A binder for this site had to meet two kinds of chemistry at once. The target, a DUF1877 family protein from Chloroflexota, presented aromatic and aliphatic side chains, which can be buried against a partner, alongside acidic ones, which are costly to take out of water unless they find a hydrogen bond or an opposite charge. A 65-residue minibinder had to accommodate both while keeping its own fold. All structures and binding effects described here came from computation, and none was measured.

Target sequence: MPRIVLDYDPPQTNDPQFASDSSDLVYFLSWAFSTRYGANHEMSIAALVLRGEFGIDLLPLLTFADRSVEDPADAEALERAWQDAGALADCCRRVAGAFAGDEKRLVAIREEYPALRENIEELARLAQEAAGRGARIRVTYELDG

Starting binder sequence: MTEEEKKKMRKLKVKPTPKILPSTIIHHIRKKQKRNGGYITLFELEKIMSDRPELLENLLKEIEQ

A model of the two together, with the target as the first chain:
Amino acid sequence: MPRIVLDYDPPQTNDPQFASDSSDLVYFLSWAFSTRYGANHEMSIAALVLRGEFGIDLLPLLTFADRSVEDPADAEALERAWQDAGALADCCRRVAGAFAGDEKRLVAIREEYPALRENIEELARLAQEAAGRGARIRVTYELDG
Amino acid sequence: MTEEEKKKMRKLKVKPTPKILPSTIIHHIRKKQKRNGGYITLFELEKIMSDRPELLENLLKEIEQ
């Protein structure tokens, strides 16, 4: 099962993580990223709607990296994935708000993947807490975890 | 080894497109093929996509065309 693993800078003794299953968020981030390559999966279309209909800059959500490091490019991608936690929290709240509304393609995603909105809301809370501590955040994923 | 097990150990070299697989899966397949010296087995592909078997089905249809 894929999952999100969050990193913080500075770290804590027990870095806060998702309490829930984050697998639907991994797929959403992945299909949202794939829009740049012409993907037309329903989650890719939802990302286009969020950008085009709601004017949401998804860059914070699309700033993620594979946790597995097998060569120097992987380590470089992980280093580039560090970001402002407040910006990520704001992005997540706007996306969750759009999913709470009545846009048909977002309603369809919310109904088919009910955990996705909960994942995005949880990430907003985790990122906001990190911002309150003055910590940066990094979104990573594991496919085998 | 059963016939099914032999099929799963078959060595493949796949070049999936972003239209059929999400970016994270493509990235992981590329890493696995690089680690294996240019190939990936059907067993490894099934493991990667175990929670989304329709993605594997789409990849295999594209390979077999």

On the target, the nonpolar surface included Pro2, Val26, Tyr27, Trp31, Tyr141 and Leu143, and the acidic stretch comprised Asp66, Glu70, Asp71 and Asp74. The binder approached with its second helix, the loop preceding it, and another loop bearing Asp51 and Arg52. In each round, a script altered the working design, initially the starting sequence, and the variant was compared with it.

Round 1 tested K19I. The binder's Lys19 lay in a loop, against Gly38 of the target. The variant was inferior by the score and was set aside. It could not be placed on the target with confidence, so its contacts were unknown. A branched, nonpolar side chain may have suited this loop less well than a flexible, charged one.

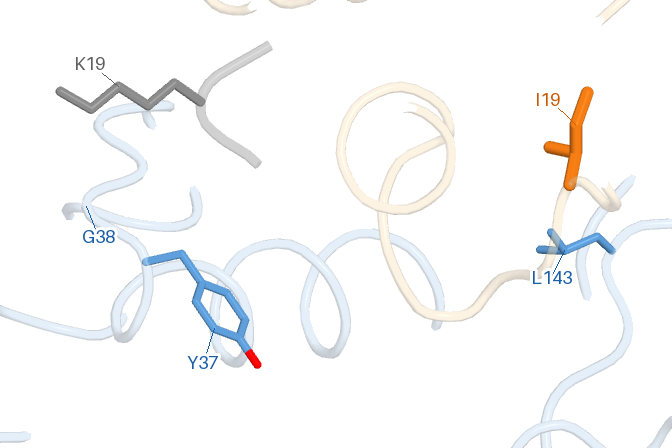
K19I, overlaid on the earlier design's pose near target Tyr37, Gly38 and Leu143, with the old side chain in gray, the new one in orange and target residues in blue. In every panel, a dashed line is a polar contact in that particular model; the discussion ignores those that don't recur across predictions.

Round 2 introduced T24M in the binder's second helix, where Thr24 hydrogen-bonded to the target's Ser30 and touched Tyr141. This variant outperformed the start by a wide margin in silico and became the working design. Met24 kept the backbone hydrogen bond to Ser30 and the contact with Tyr141, while also reaching Pro2, Val26, Tyr27 and Leu143 of the target. The binder's His28 and Lys32 gained hydrogen bonds to the backbone of target Gly145. The longer side chain probably filled a hydrophobic hollow that threonine had left largely empty, more than repaying the loss of the hydroxyl.

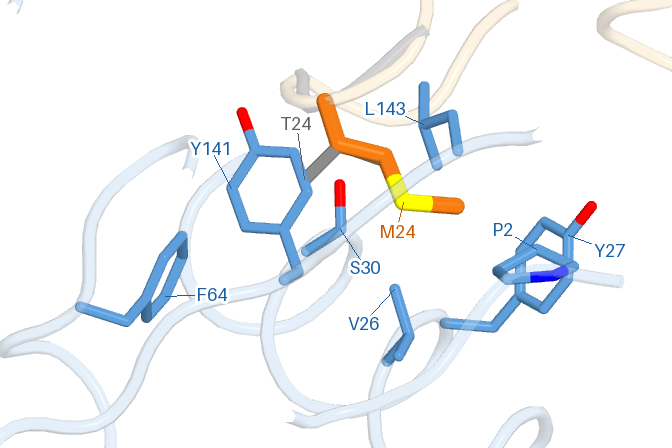
T24M among target Pro2, Val26, Tyr27, Ser30, Phe64, Tyr141 and Leu143.

In round 3 the change was L55R. Leu55, in the binder's fourth helix, only grazed the target's Tyr27 and Trp31. The result was far inferior by the score, and leucine stayed. No reliable binding arrangement emerged. So light a contact hardly explained the loss; perhaps leucine supported the binder's own fold, or a charge was poorly tolerated beside those rings.

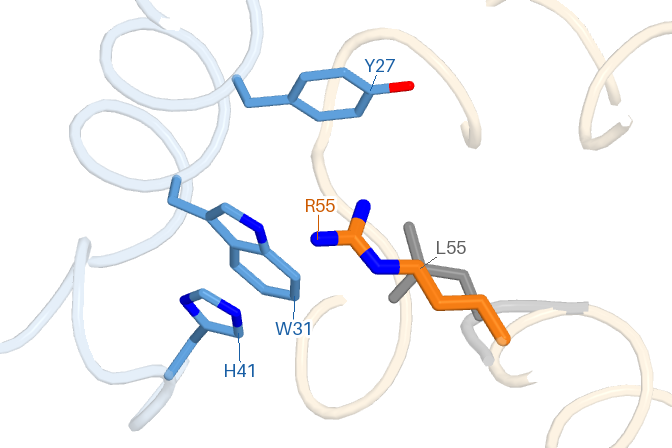
L55R near target Tyr27, Trp31 and His41.

Round 4 made the change L21G, at a binder loop residue that brushed the target's Trp31 and Ser34. The variant underperformed severely in silico and was dropped, with its position on the target left uncertain. Glycine removes the side chain and frees the backbone, so it may have loosened the loop leading into the second helix.

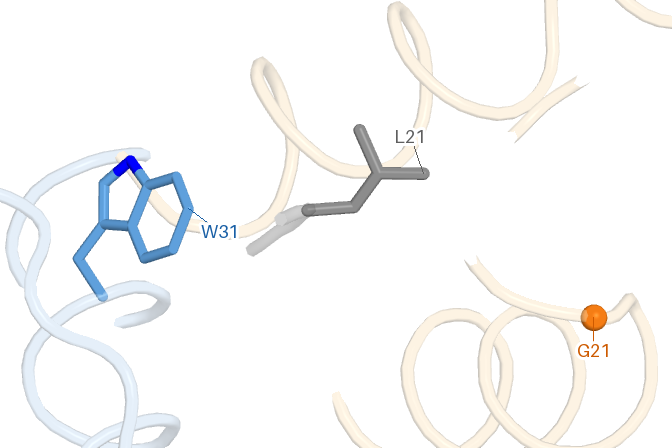
L21G, overlaid on the earlier design's pose beside target Trp31.

Round 5 combined P22K and H28F. The binder's Pro22 nestled against target Tyr27, Ser30 and Trp31, while His28 touched Leu143 and Gly145 and hydrogen-bonded to the latter's backbone. By the score the pair was greatly inferior, and neither change was kept. The modelled complex was too uncertain to interpret. Lysine would have replaced a rigid ring that suits aromatic neighbours, and phenylalanine could not have made the histidine's hydrogen bond, but their effects were not separable.

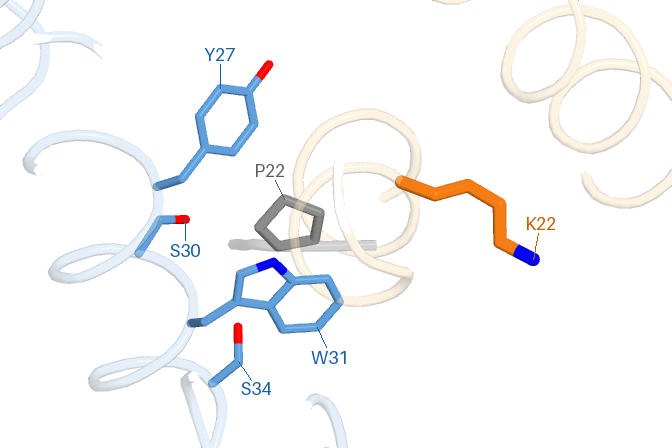
P22K, overlaid on the earlier design's pose near target Tyr27, Ser30, Trp31 and Ser34.

Round 6 paired M24F with H27R. The binder's Met24 occupied the hydrophobic hollow, and its His27 rested against the target's Asp66. The variant outperformed the working design in silico, and both changes were carried forward. Phe24 met target Pro2, Val26, Tyr27, Tyr141 and Leu143, while Arg27 formed salt bridges with Asp66 and Asp74. The gain came although position 24 lost its contact with target Ser30, binder Ser23 lost some hydrogen bonding to that serine, and binder Lys19 left Gly38. An aromatic ring plausibly suited the tyrosine-lined hollow, and arginine offered more reach and a more dependable charge than histidine. Either change, or both, could have been responsible.

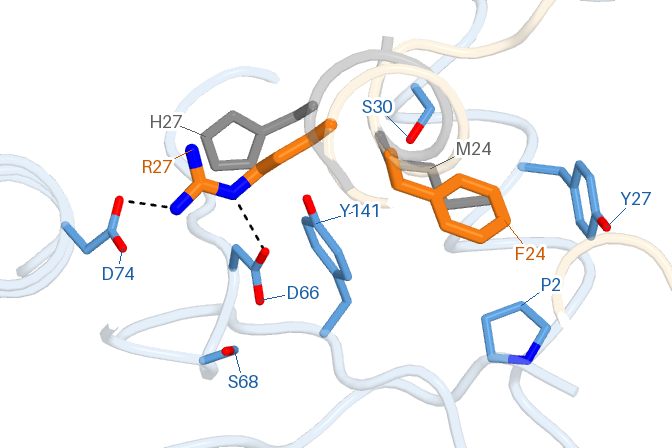
M24F and H27R with target Pro2, Tyr27, Ser30, Asp66, Ser68, Asp74 and Tyr141.

Round 7 brought together P22K and D51V. The binder's Pro22 sat against target Tyr27, Ser30 and Trp31; Asp51 touched the target's Met1 and hydrogen-bonded to Tyr27. The combination underperformed badly in silico and was discarded. It gave no trustworthy model of the complex. Valine could not have kept the side-chain hydrogen bond, and lysine at position 22 had now appeared in two heavy losses, although never alone.

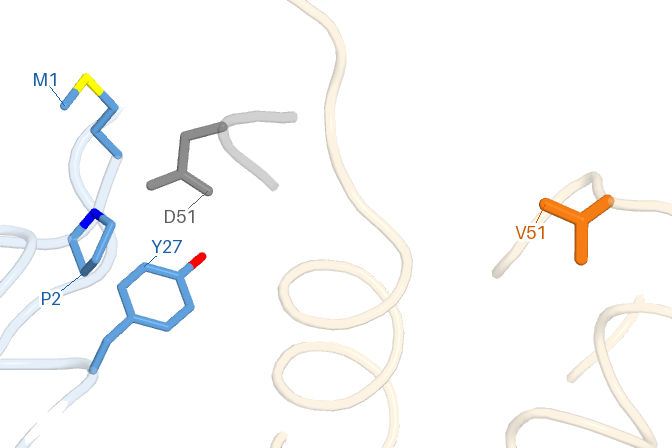
D51V, overlaid on the earlier design's pose near target Met1, Pro2 and Tyr27.

Round 8 examined K31R in the second helix. The binder's Lys31 formed salt bridges with target Asp66 and Asp74, hydrogen-bonded to the backbone of Ser68 and touched Glu70. The variant was about level by the score, so lysine remained. Arg31 preserved those interactions and added a salt bridge to Glu70 and further hydrogen bonding to Ser68. Lysine apparently already supplied what this region needed, and extra polar contacts may have gained little over those available from water.

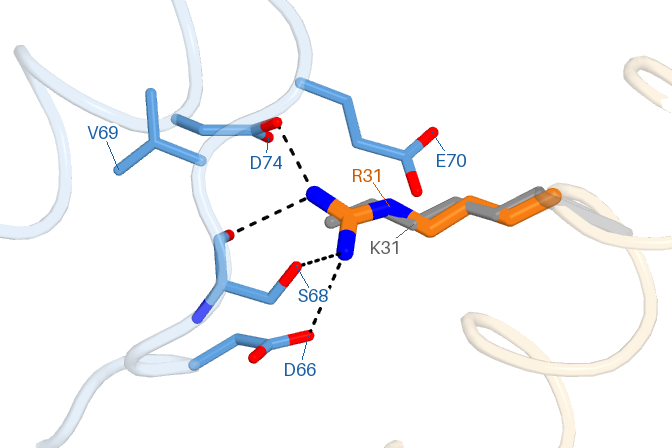
K31R beside target Asp66, Ser68, Val69, Glu70 and Asp74.

Round 9 tried R35Y, farther along the same helix, where the binder's Arg35 made a salt bridge with target Glu70. The variant proved far inferior by the score and was not retained. Its placement on the target was unresolved. Tyrosine can donate a hydrogen bond but has no positive charge, so the loss of charge pairing was a likely cause.

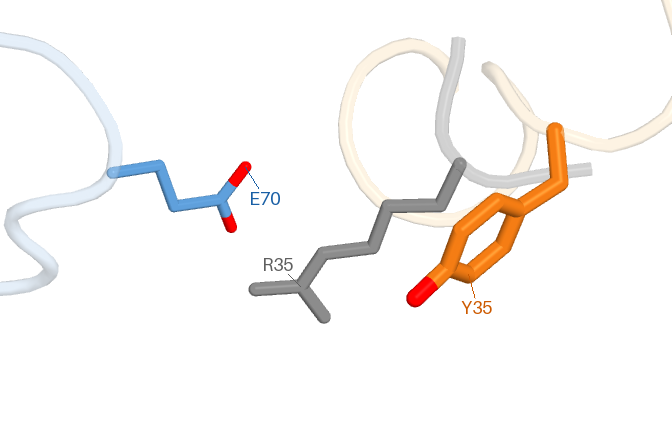
R35Y near target Glu70.

Round 10 tested H28Y. In the working design of that stage, the binder's His28 touched only Leu143 of the target. The variant was superior by the score and became the new working design. Tyr28 lay against the same leucine. Elsewhere, binder Lys19 regained target Gly38, the backbone of Leu21 hydrogen-bonded to Ser34, and Ser23 settled against Ser30. The larger ring may have covered Leu143 better and subtly reseated the binder, with its hydroxyl still able to face water.

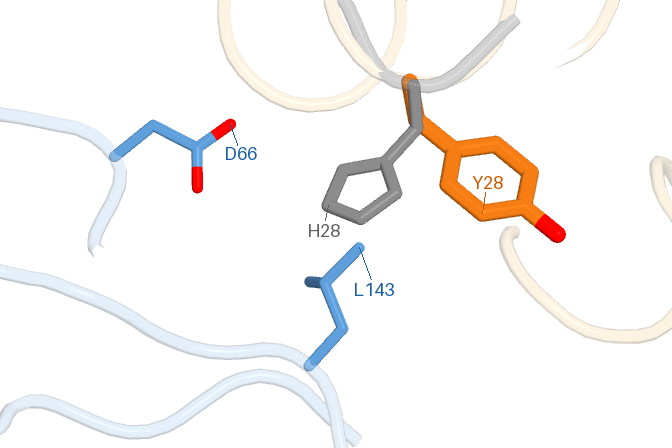
H28Y with target Asp66 and Leu143.

Round 11 made the change F24Y. The binder's Phe24 was then surrounded by target Pro2, Val26, Tyr27, Ser30, Tyr141 and Leu143. The variant underperformed in silico, and phenylalanine was kept. Tyr24 held the same neighbours except Ser30. Binder Leu55 gained contact with target Tyr27, but Asp51 lost its hydrogen bond to that residue, Leu21 lost its bond to Ser34, and Lys19 left Gly38. The hollow probably had neither room nor a partner for the added hydroxyl, which may have nudged the binder out of position.

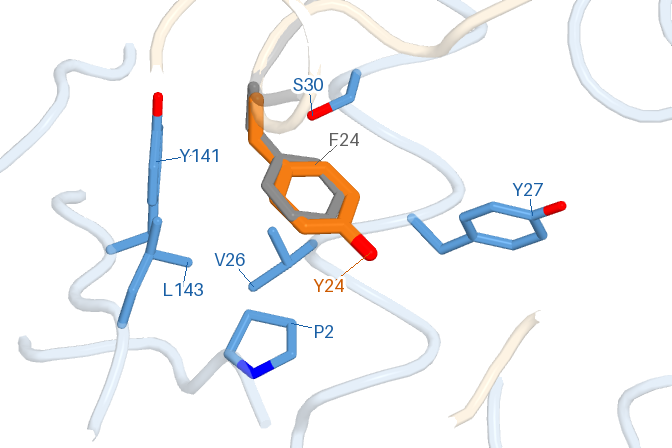
F24Y among target Pro2, Val26, Tyr27, Ser30, Tyr141 and Leu143.

Round 12 joined Y28F with R52I. The binder's Tyr28 covered target Leu143, and Arg52 lay against target Tyr27 while forming a salt bridge with Asp24. The pair was markedly inferior by the score and was rejected. No dependable complex was predicted. Isoleucine necessarily gave up the salt bridge, but phenylalanine at position 28 had also featured in the loss in round 5, so neither change could be assigned the blame.

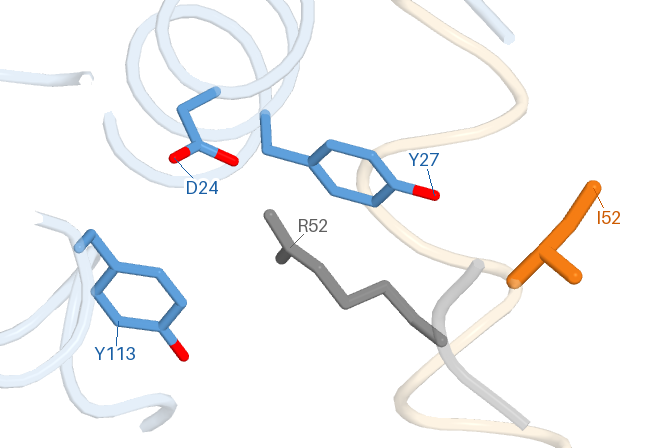
R52I, overlaid on the earlier design's pose near target Asp24, Tyr27 and Tyr113.

Round 13 combined K19L and R27M. The binder's Lys19 ran along target Tyr37, Gly38 and Ala39, and Arg27 bridged Asp66 and Asp74. In silico the variant underperformed the working design, which was left as it was. Leu19 touched only Gly38, and Met27 stayed against Asp66 without the salt bridges. Binder Ser23 gained a hydrogen bond to target Ser30, while Leu21 lost its bond to Ser34. Removing a charge from the acidic patch seemed a likely cost, though round 1 suggested that a nonpolar residue at position 19 could also have contributed.

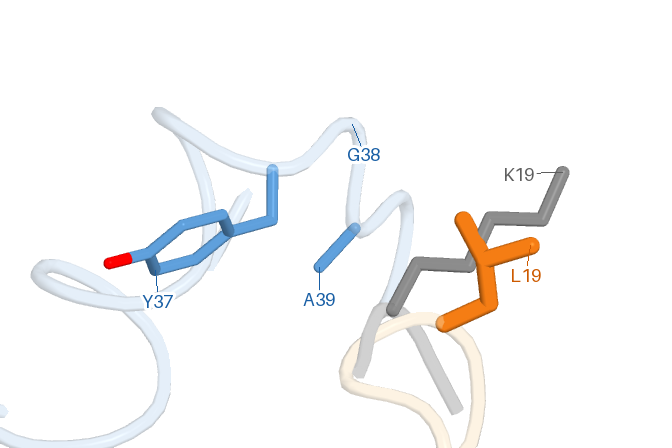
K19L beside target Tyr37, Gly38 and Ala39.

Round 14 returned to K31R, now with Tyr28 present. The binder's Lys31 paired with target Asp66 and Asp74, hydrogen-bonded to Ser68 and touched Glu70. The two designs performed comparably in silico, and lysine was again retained. Arg31 added a salt bridge with Glu70, but the contacts of binder Lys19 with target Gly38, Leu21 with Ser34, and Phe24 with Ser30 disappeared. As before, either positive side chain appeared adequate.

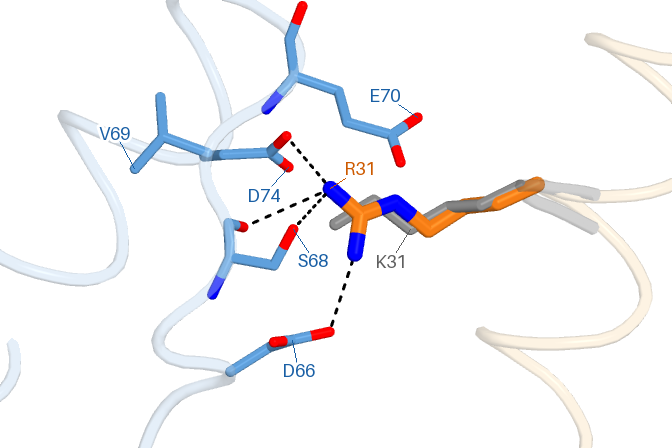
K31R with target Asp66, Ser68, Val69, Glu70 and Asp74.

Round 15 tested V14I, at a binder loop position with no consistent contact with the target. The score was essentially unchanged, and valine stayed. Ile14 made no lasting contact either, so the additional carbon presumably had little to act on.

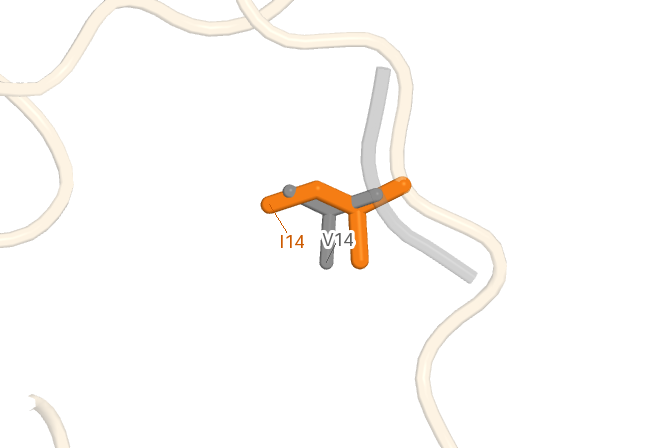
V14I, with no target residue close enough to be drawn.

Round 16 introduced L56M in the binder's fourth helix, where Leu56 did not regularly meet the target. The variant was neither clearly superior nor inferior by the score and was not adopted. Met56 also stayed clear of the interface, and one hydrophobic side chain probably served about as well as the other.

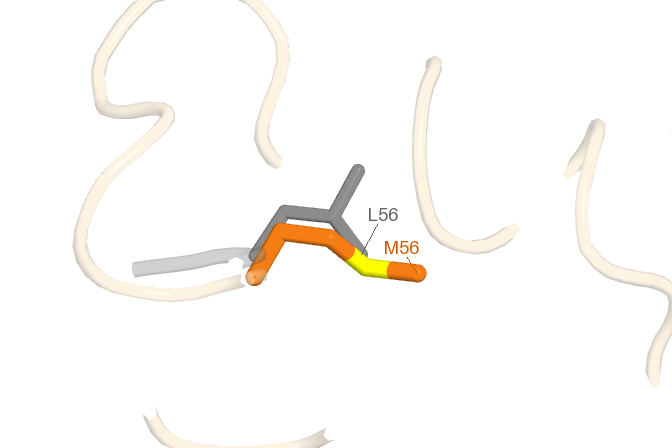
L56M, with no target residue near enough to be shown.

The best design overall was therefore the one from round 10, carrying T24F, H27R and H28Y. It far outperformed the starting design in silico, and its interface was predicted with confidence.

Final binder sequence: MTEEEKKKMRKLKVKPTPKILPSFIIRYIRKKQKRNGGYITLFELEKIMSDRPELLENLLKEIEQ

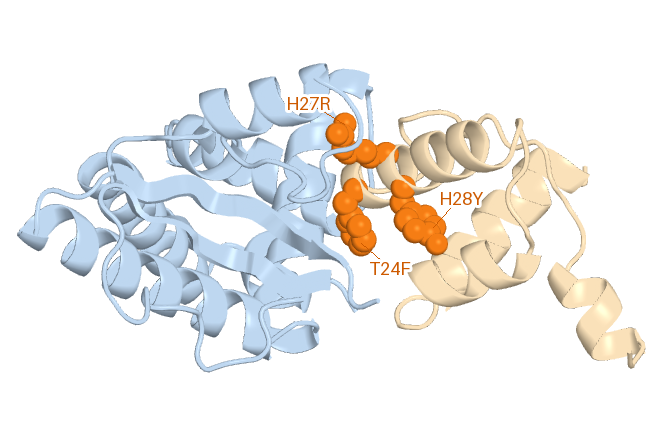
The whole final complex, with the target in pale blue, the binder in pale orange and the side chains that differ from the start as orange spheres.

Taken together, the predictions favored an interface carried by the binder's second helix. At position 24 they favored a large nonpolar side chain in the hollow formed by target Pro2, Val26, Tyr27, Tyr141 and Leu143: methionine was far superior to threonine, and phenylalanine, adopted together with Arg27, was superior to tyrosine. At position 28 they favored tyrosine over histidine against target Leu143. Facing the target's acidic stretch, the preferred design had positive side chains at binder positions 27, 31, 34 and 35. Lysine and arginine were about equivalent at 31, and position 34 was never varied.

Around this helix, the predictions favored keeping the binder's Lys19, Leu21 and Leu55. They also supported keeping Pro22, Asp51 and Arg52 around the target's Tyr27, although these were replaced only in paired changes. Conservative substitutions at binder positions 14 and 56 offered nothing. The things to avoid, on this computed evidence, were a hydroxyl on the ring in the hollow, neutral replacements for charges facing the target's acids, glycine at position 21, and a positive charge in place of Leu55.